User:
Target, the CD44 antigen: MTGSMVTDKRLKDLNITCRYGGVFHVEKNGRYSISRTEAADLCKAFNSTLPTMAQMEKALSIGFETCRYGFIEGHVVIPRIHPNSICAANNTGVYILTSNTSQYDTYCFNASAPPEEDCTSVTQLPNAFEGPITIMT
Starting antibody, heavy and light variable domains: VH: QVQLQESGPGLVAPSQSLSITCTVSGFSLTDYEVNWVRQPPGKGLEWLGMIWSDGDTYYNSALKSRLSISKDNSKSQVFLKMNSLHTDDTARYYCARIGGAGTAYWGQGTTLTVSS VL: DIVLTQSPASLSASVGETVTITCRASGNVKKFLAWYQQKQGKSPQLLVYYANLLGDGVPSRFSGSGSGTQYSLKINSLQPEDFGSYYCQHDYAYRYTFGGGTKLEIK

Predicted structure:
């Protein structure tokens, strides 16, 4: 059967955060569902790359935190400011996950973004994937 | 488990250069920043500068023309160099992993005396 | 560089008293303000980060507060081990500076 993937919200729904120094979080279909190789392609669709550790640390230093594991270049991390028992077991800073063979979310870096917090909507991005994409903010 | 240890010359003449090495263990320099901080005898803490995990450096503006921070990731070493030493540069020099998070790690510091 | 101005420069208090130390920043540090304690002959130790979050293992008698350019450290029910020097430090956006310090002497 060679039919296209019909729109499946769970496969194509992307949730993104505000950008902090160009760094933002991307979640696919409301769950951990991104592989390491797919993460780079996802960021490319946002004219972005996987963040370096230094870019993530700089984003943390201006207020970026999440409660979700996601890829960066070379690691799976969570940026944490406030300790929370259900977010990296109360760890703070850019917490590095030591076992990383599973699927996660991803982080992306857009070098063209404003230098601080940017919570404006993302309205126009190229569709780098087959089938429809919904971007939720 | 995270440790930082400074080593330096102890005594240096005025107008010469300082070189201090920070050796780290328990973390990778490709993942974390390192800061340099000094404290003259009986005085407060003064931030000198830092090197980020990607090698970017930032310096205290008042000292920038005399400072250089570099690292060797494979040796787990961070280097502080300071040119044109004055007697006012007499201080305890620390390396530290600090910033934004609920833990901070400091070396014991090494004393530099600038005297003829 | 952002300048941090601490007050008072020195302070004497008795065991059991409550003291407050203040730190004013020359620009908005957006709560990226830490407090350190330094005992004589020792390395600084983190007390508070992000204006009001306690560092690991720090007793609850320490508390921080503030936003923007005005921050404070409060020490409830002083203990003999609390004497020493206290420094504020900002770590907003790649630039770090320390305040001038406050020497706390226990009577």
């Amino acid at each position: 059967m060679t039919g296209s993937m019909v729109t499946d919200k769970r496969l194509k729904d992307l949730n993104i955060t505000c950008r902090y120094g160009g760094v933002f979080h991307v979640e696919k279909n409301g769950r951990y569902s991104i592989s390491r190789t797919e993460a780079a392609d996802l960021c490319k669709a946002f004219n972005s790359t996987l963040p370096t550790m230094a870019q993530m640390e700089k984003a943390l230093s201006i207020g970026f935190e999440t409660c979700r594991y996601g890829f960066i270049e070379g690691h799976v991390v969570i940026p944490r400011i406030h300790p929370n028992s259900i977010c990296a077991a109360n760890n703070t800073g850019v917490y590095i996950l030591t076992s990383n063979t599973s699927q996660y979310d991803t982080y992306c870096f857009n070098a063209s973004a404003p230098p601080e917090e940017d919570c404006t909507s993302v309205t126009q991005l190229p569709n780098a994937f087959e089938g429809p994409i919904t971007i939720m903010t | 488990q995270v440790q930082l240890q400074e080593s330096g010359p102890g005594l240096v003449a005025p107008s010469q250069s300082l070189s201090i090495t920070c050796t780290v263990s328990g973390f990778s320099l490709t993942d974390y920043e390192v800061n340099w901080v000094r404290q003259p005898p009986g005085k407060g803490l003064e931030w000198l500068g830092m090197i980020w995990s990607d090698g970017d450096t930032y310096y205290n503006s008042a000292l920038k023309s005399r400072l250089s921070i570099s690292k060797d990731n494979s040796k787990s070493q961070v280097f502080l160099k300071m040119n044109s030493l004055h007697t006012d540069d007499t201080a305890r020099y620390y390396c530290a992993r600090i910033g934004g998070a609920g833990t901070a790690y400091w070396g014991q510091g090494t004393t530099l005396t600038v005297s003829s | 560089d952002i300048v941090l101005t601490q007050s008072p420069a020195s302070l004497s208090a008795s065991v059991g008293e409550t003291v407050t130390i203040t730190c004013r920043a020359s620009g908005n540090v957006k709560k990226f303000l830490a407090w350190y304690q330094q005992k004589q002959g020792k390395s600084p130790q983190l007390l508070v980060y992000y204006a009001n979050l306690l560092g690991d293992g720090v007793p609850s008698r320490f508390s921080g507060s503030g936003s923007g350019t005005q921050y404070s450290l409060k020490i409830n029910s002083l203990q003999p081990e609390d004497f020493g020097s206290y420094y504020c430090q900002h770590d907003y956006a790649y630039r770090y500076t320390f305040g001038g310090g406050t020497k706390l002497e226990i009577k």
Where does this antibody sit on CD44?

Advisor: Mostly on a helical stretch and the loops beside it. Numbering runs sequentially along each chain. The heavy chain covers CD44's Ala54, Glu57 and Lys58 in the helix, His75 and Ile96 in strands, and Thr92 in a loop. The light chain covers Ser61, Ile62 and Gly63, then the loop at Ile81 and His82, and also reaches Glu116. So the site mixes greasy patches with charged residues. The structures and binding effects discussed here are all computed predictions; none has been measured.

User: Start with the light chain, Y49F. Does it undermine what the current lead, for now the starting antibody, already does well against CD44?

Advisor: Light Tyr49 is a framework residue whose side chain hydrogen-bonds to the backbone of CD44's Ile81. The prediction is no, it keeps pace, so the starting antibody remains the current lead. Phe49 cannot make that bond and instead rests against the target's Pro83 and Thr92. Light Lys30 and Leu53 also lose contacts, with Glu116 and Ile81. The new greasy contact probably makes up for the lost polar ones.

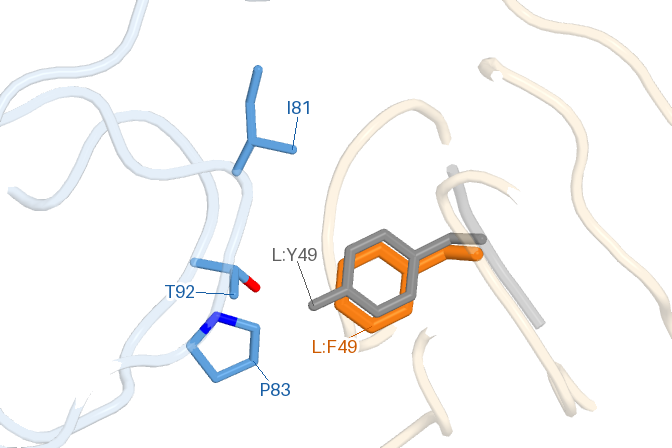
Close-up of light Y49F, with the old side chain gray, the new one orange, and CD44's Ile81, Pro83 and Thr92 blue. Here and below, any dashes link polar atoms that lie close in one sampled model; the discussion ignores those that don't recur across predictions.

User: Next, heavy D54F, in CDR-H2. Up, down, or flat: predicted binding after that change?

Advisor: Heavy Asp54 lies against CD44's Ala54 and forms a salt bridge with Lys58. Predicted binding goes down, by a large margin, and the change is dropped. The model does not settle on a reliable placement for Phe54, so there are no new contacts to read. A plausible reason is charge: Phe has none to offer Lys58.

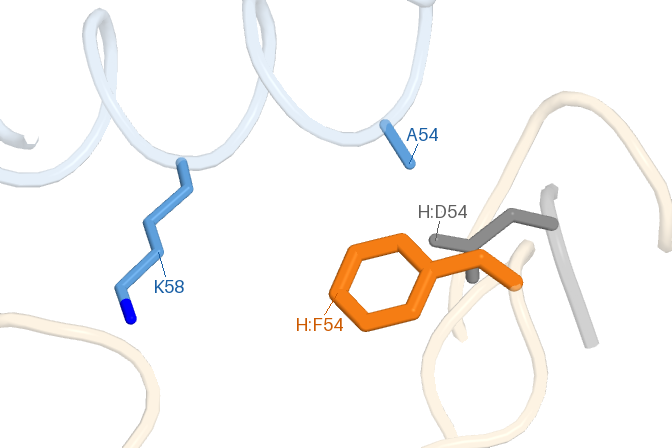
Close-up of heavy D54F beside CD44's Ala54 and Lys58.

User: Now two changes together: heavy Y32N in CDR-H1 and light Y94F in CDR-L3. How does this binder compare with the current lead in predicted binding?

Advisor: Heavy Tyr32 only grazes the target, at Glu57, Val94 and Ile96. Light Tyr94 packs against CD44's Lys58. The double variant is predicted to bind far worse than the current lead, which stays the starting antibody. Neither new side chain gets a trustworthy placement, so the contacts don't explain the drop. Nor can this step say which change is responsible.

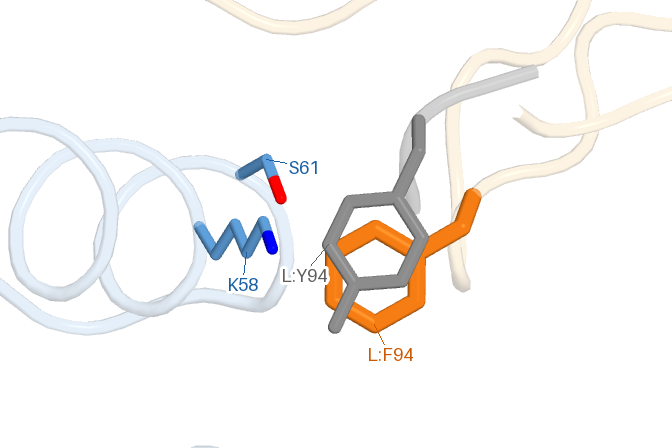
Close-up of light Y94F beside CD44's Lys58 and Ser61.

User: Back to CDR-H2, with heavy W52E. Weaker or stronger, by prediction?

Advisor: Heavy Trp52 spreads over CD44's Glu57 and Lys58. The answer is weaker, with a large predicted loss, and Trp52 is kept. No dependable position emerges for Glu52. The likely cause is the loss of a big aromatic surface, replaced by a smaller, charged side chain in a spot that already has the target's own Glu57.

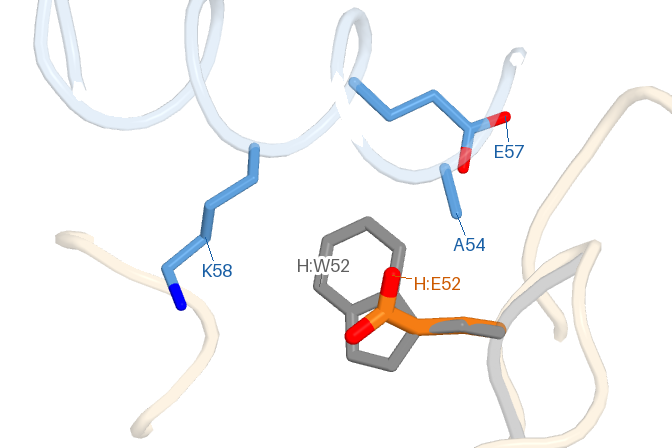
Close-up of heavy W52E beside CD44's Ala54, Glu57 and Lys58.

User: Light Tyr94 again, this time alone, as Y94N. Compared with the current lead, has predicted binding improved?

Advisor: The residue being replaced is the one that packs on CD44's Lys58. No, predicted binding is on a par, and the current lead is unchanged. Asn94 makes no lasting contact with the target. That suggests the Tyr94 packing adds little on its own, at least when a small polar residue takes its place.

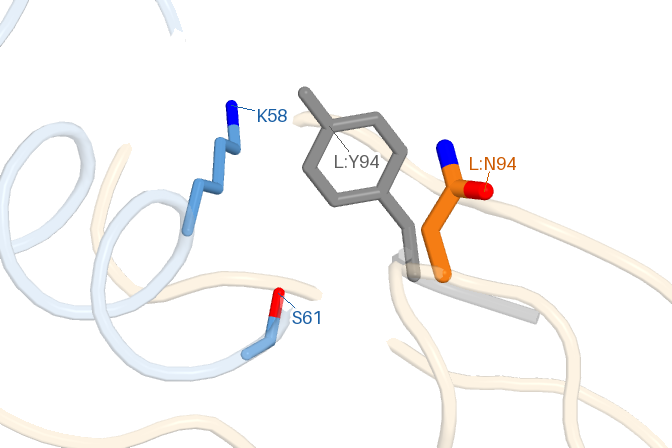
Close-up of light Y94N beside CD44's Lys58 and Ser61.

User: Another pair, both in the heavy chain: Y32I and W52Y. In which direction do they push predicted binding?

Advisor: Tyr32 makes only slight contact with CD44's Glu57, Val94 and Ile96, while Trp52 covers Glu57 and Lys58. The predicted push is downward, a plain loss, and neither change is carried forward. Ile32 just grazes Glu57, and Tyr52 reaches Lys58 but no longer Glu57. Heavy Ala101 also loses its packing on Thr92. The smaller contact area may be the reason, though the two changes can't be separated.

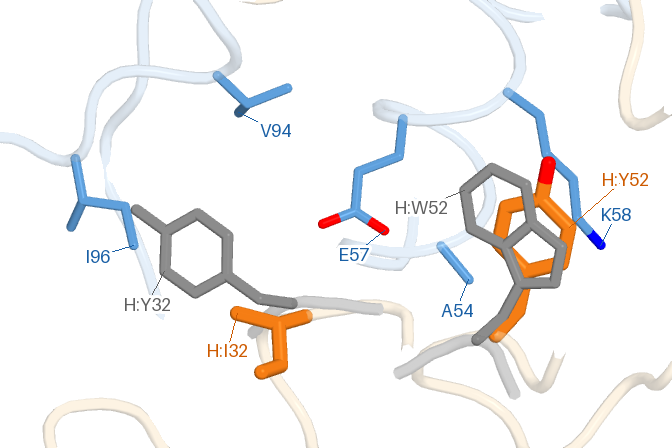
Close-up of heavy Y32I and W52Y beside CD44's Ala54, Glu57, Lys58, Val94 and Ile96.

User: Heavy Asp54 once more, now as D54Y. Tyr is aromatic like Phe but has a hydroxyl. Does it undermine what the current lead does well?

Advisor: At stake are the contact with CD44's Ala54 and the salt bridge with Lys58. Yes, the prediction is that it undermines binding badly, so Asp54 stays. Tyr54 has no reliable modelled placement. Tyr is as uncharged as Phe, so a lost partner for Lys58 would account for both results, though that remains an inference.

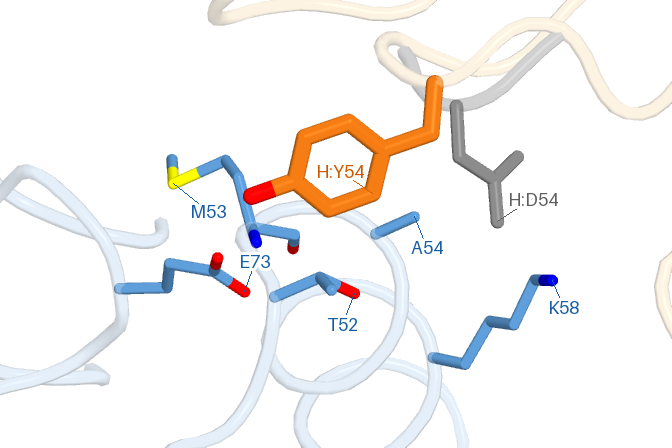
Heavy D54Y laid onto the earlier design's pose, with CD44's Thr52, Met53, Ala54, Lys58 and Glu73.

User: Heavy Y32F on its own, then. It removes only a hydroxyl. Up, down, or flat?

Advisor: Tyr32 has just its light touch on CD44's Glu57, Val94 and Ile96. Predicted binding is flat, and the starting antibody is still the current lead. Phe32 packs on Ile96, a greasy partner for a greasy ring. The hydroxyl of Tyr32 therefore seems to matter little here.

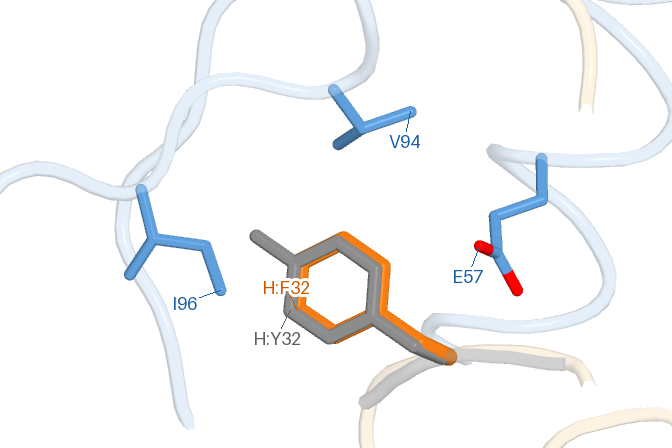
Close-up of heavy Y32F beside CD44's Glu57, Val94 and Ile96.

User: Light A93E puts an acid in CDR-L3. How would that binder compare with the current lead?

Advisor: Light Ala93 is small and sits at the edge of CD44's Ser61 and Ile62, with little contact. The variant is predicted to bind worse, a plain decline, and Ala93 is retained. Glu93 ends up close to the target's Glu116. Two negative charges repel, which is the probable cause.

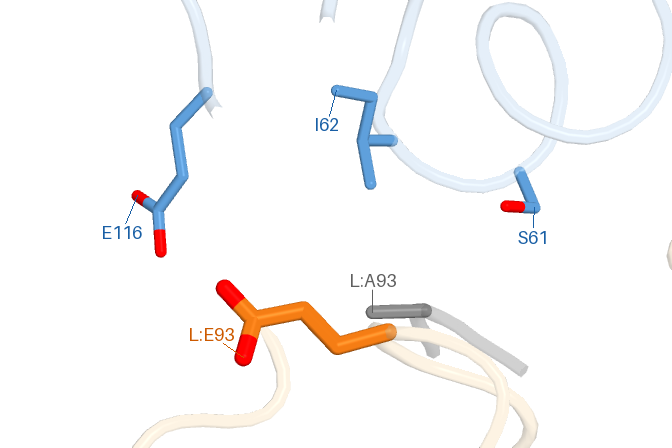
Close-up of light A93E beside CD44's Ser61, Ile62 and Glu116.

User: What about heavy D54Y combined with light A93Y? Weaker or stronger?

Advisor: Heavy Asp54 supplies the Ala54 contact and the Lys58 salt bridge; light Ala93 scarcely meets Ser61 and Ile62. The pair is predicted to be much weaker, and the current lead does not move. Neither new Tyr is placed with confidence. D54Y alone already brought a large predicted loss, so this step says little about A93Y.

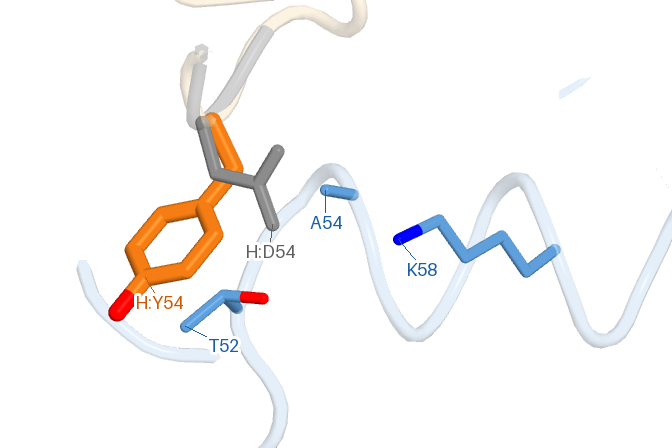
Heavy D54Y laid onto the earlier design's pose, with CD44's Thr52, Ala54 and Lys58.

User: Heavy D31L, in CDR-H1, trades a charged side chain for a greasy one. Is predicted binding improved over the current lead?

Advisor: Heavy Asp31 hydrogen-bonds to CD44's His75 and packs on Ile96. Yes, predicted binding improves, and the antibody with Leu31 becomes the current lead. Leu31 packs on Met53, His75 and Ile96. The gain comes despite losing the His75 hydrogen bond and another between heavy Ser53 and Glu57. Met53 and Ile96 are greasy, so Leu is probably the better match.

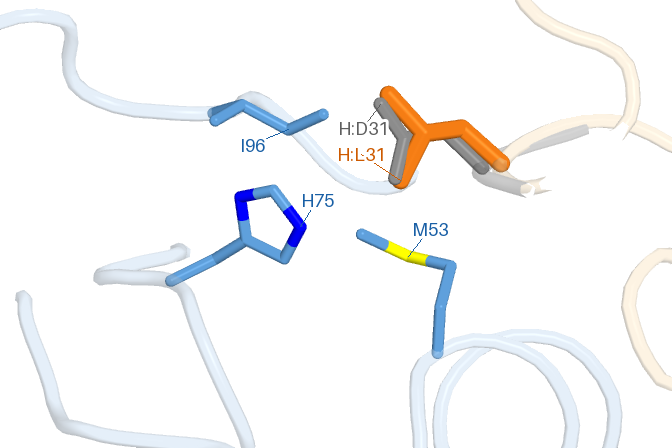
Close-up of heavy D31L beside CD44's Met53, His75 and Ile96.

User: On that new lead, heavy G102F in CDR-H3 comes with light Y50F in CDR-L2. Which way do they push predicted binding?

Advisor: The backbone of heavy Gly102 hydrogen-bonds to CD44's Thr92, and light Tyr50 packs on Ile81 and His82. The push is downward, a plain predicted loss, so the lead with Leu31 stands. Yet Phe102 keeps the backbone bond and adds packing on Thr92, and Phe50 still covers Ile81 and His82. These contacts don't explain the decline, and the pair doesn't show which change causes it.

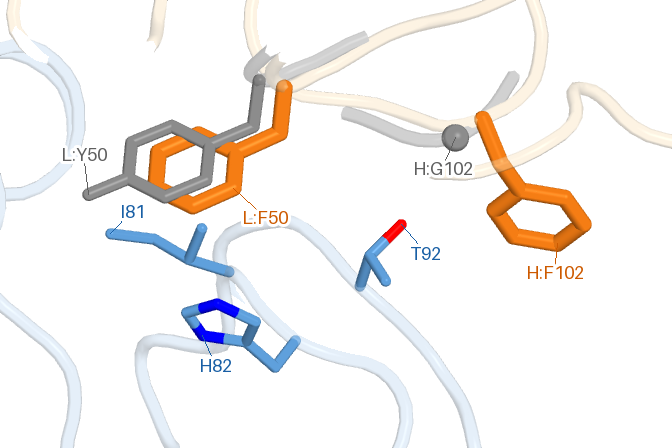
Close-up of heavy G102F and light Y50F beside CD44's Ile81, His82 and Thr92.

User: Light Tyr94 has been swapped for Asn already. Does Y94L undermine what the current lead does well?

Advisor: Tyr94 still packs on CD44's Lys58 here. Yes, it is predicted to undermine binding severely, and Tyr94 remains. Leu94 also packs on Lys58, while light Phe32 loses its contact with Ile81. That one loss hardly seems enough for so large a drop. Since polar Asn was tolerated, a greasy, non-aromatic side chain may simply suit this spot poorly, but that is tentative.

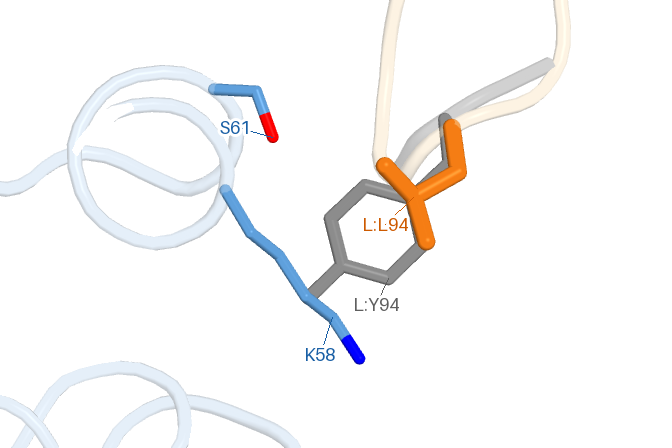
Close-up of light Y94L beside CD44's Lys58 and Ser61.

User: Heavy W52F and light L53Y together, one in each CDR2. Up, down, or flat?

Advisor: Heavy Trp52 packs on CD44's Glu57 and Lys58, and light Leu53 on Ile81 and His82. Predicted binding goes up, and both changes join Leu31 in the current lead. Phe52 keeps to Lys58, while Tyr53 packs on His82 and Pro83. Light Tyr49 now reaches Thr92, and the backbone of light Ala93 hydrogen-bonds to that of Ser61. Some contacts disappear: the Asp54 salt bridge with Lys58, Ala101 on Thr92, and light Tyr92's hydrogen bond to Glu116. The wider aromatic cover on the His82 loop may outweigh them, but the two changes share the credit.

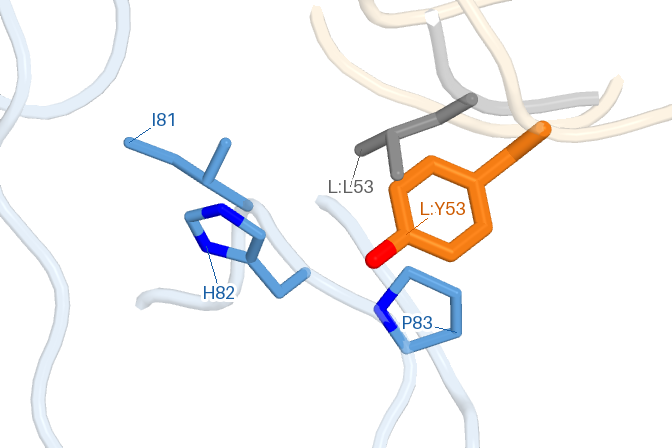
Close-up of light L53Y beside CD44's Ile81, His82 and Pro83.

User: Now heavy Y32R with heavy D56W. How does that compare with the current lead?

Advisor: Tyr32 grazes CD44's Glu57 and Ile96, and Asp56 in CDR-H2 makes a salt bridge with Lys58. The double variant is predicted to bind comparably, so the lead is unchanged. Arg32 gains a salt bridge with Glu57 and a hydrogen bond to the backbone of Val94, while Trp56 finds no stable contact. One salt bridge may be paying for the other.

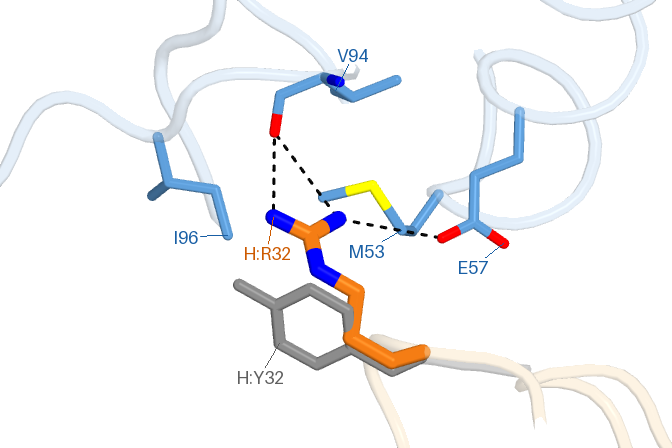
Close-up of heavy Y32R beside CD44's Met53, Glu57, Val94 and Ile96.

User: And heavy E33P, in CDR-H1? Weaker or stronger?

Advisor: Heavy Glu33 sits close to CD44's Glu57, negative facing negative. The variant is predicted to be stronger, and Pro33 enters the lead. Pro33 makes only faint contact with Glu57, so the benefit probably comes from removing the repulsion rather than from new packing.

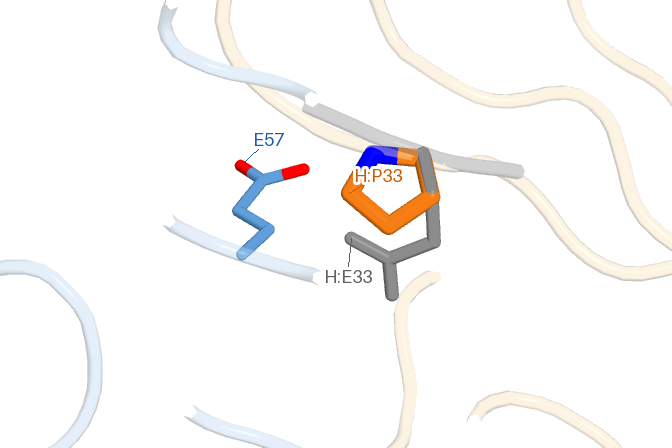
Close-up of heavy E33P beside CD44's Glu57.

User: Which design is the overall best, then?

Advisor: The last lead, carrying heavy D31L, E33P and W52F with light L53Y. It is predicted to bind far better than the starting antibody, though whether it really binds is unknown.
Final design, heavy and light variable domains: VH: QVQLQESGPGLVAPSQSLSITCTVSGFSLTLYPVNWVRQPPGKGLEWLGMIFSDGDTYYNSALKSRLSISKDNSKSQVFLKMNSLHTDDTARYYCARIGGAGTAYWGQGTTLTVSS VL: DIVLTQSPASLSASVGETVTITCRASGNVKKFLAWYQQKQGKSPQLLVYYANYLGDGVPSRFSGSGSGTQYSLKINSLQPEDFGSYYCQHDYAYRYTFGGGTKLEIK

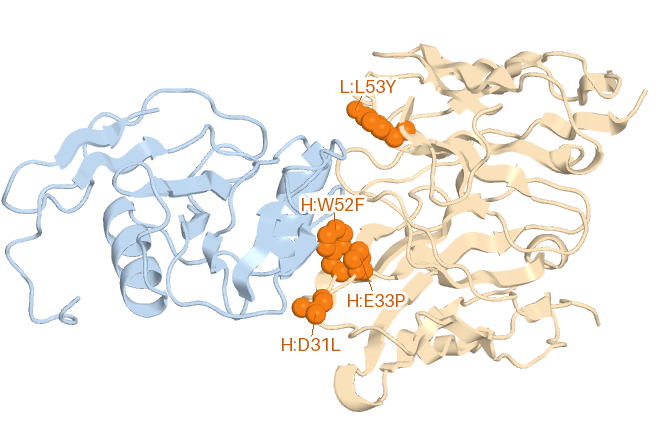
The whole final complex, with CD44 pale blue, the antibody pale orange, and the side chains that differ from the start shown as orange spheres.

User: So what does this target want from a binder?

Advisor: The predictions favor matching each patch of CD44 in kind. Near Met53, His75 and Ile96, a greasy side chain at heavy 31 is favored over an acid. Lys58 wants negative partners: the final model has salt bridges from both heavy Asp54 and Asp56. Asp54 looks the less replaceable, since Phe and Tyr there both cost heavily; losing Asp56 was tolerated only alongside Y32R.

Glu57 and Glu116 call for the opposite care. Avoid acids facing them, as heavy Glu33 and light Glu93 suggest. Heavy 52 favors a large aromatic: Trp and Phe both appear in leads, though Phe arrived with L53Y, and Tyr was tried only in a losing pair. Heavy 32 tolerates Phe.

On the light chain, aromatics cover the Ile81, His82 and Pro83 loop from positions 32, 49, 50 and 53. Position 49 accepts Tyr or Phe, Tyr53 shares its credit with Phe52, and Phe32 was never varied. At light 94, keep Tyr or perhaps Asn, and avoid Leu. Heavy Gly102 holds Thr92 through its backbone; enlarging it is unproven, because G102F was tested only with Y50F. Finally, added contact alone is a poor guide: that same pair gained packing and was still predicted to bind worse.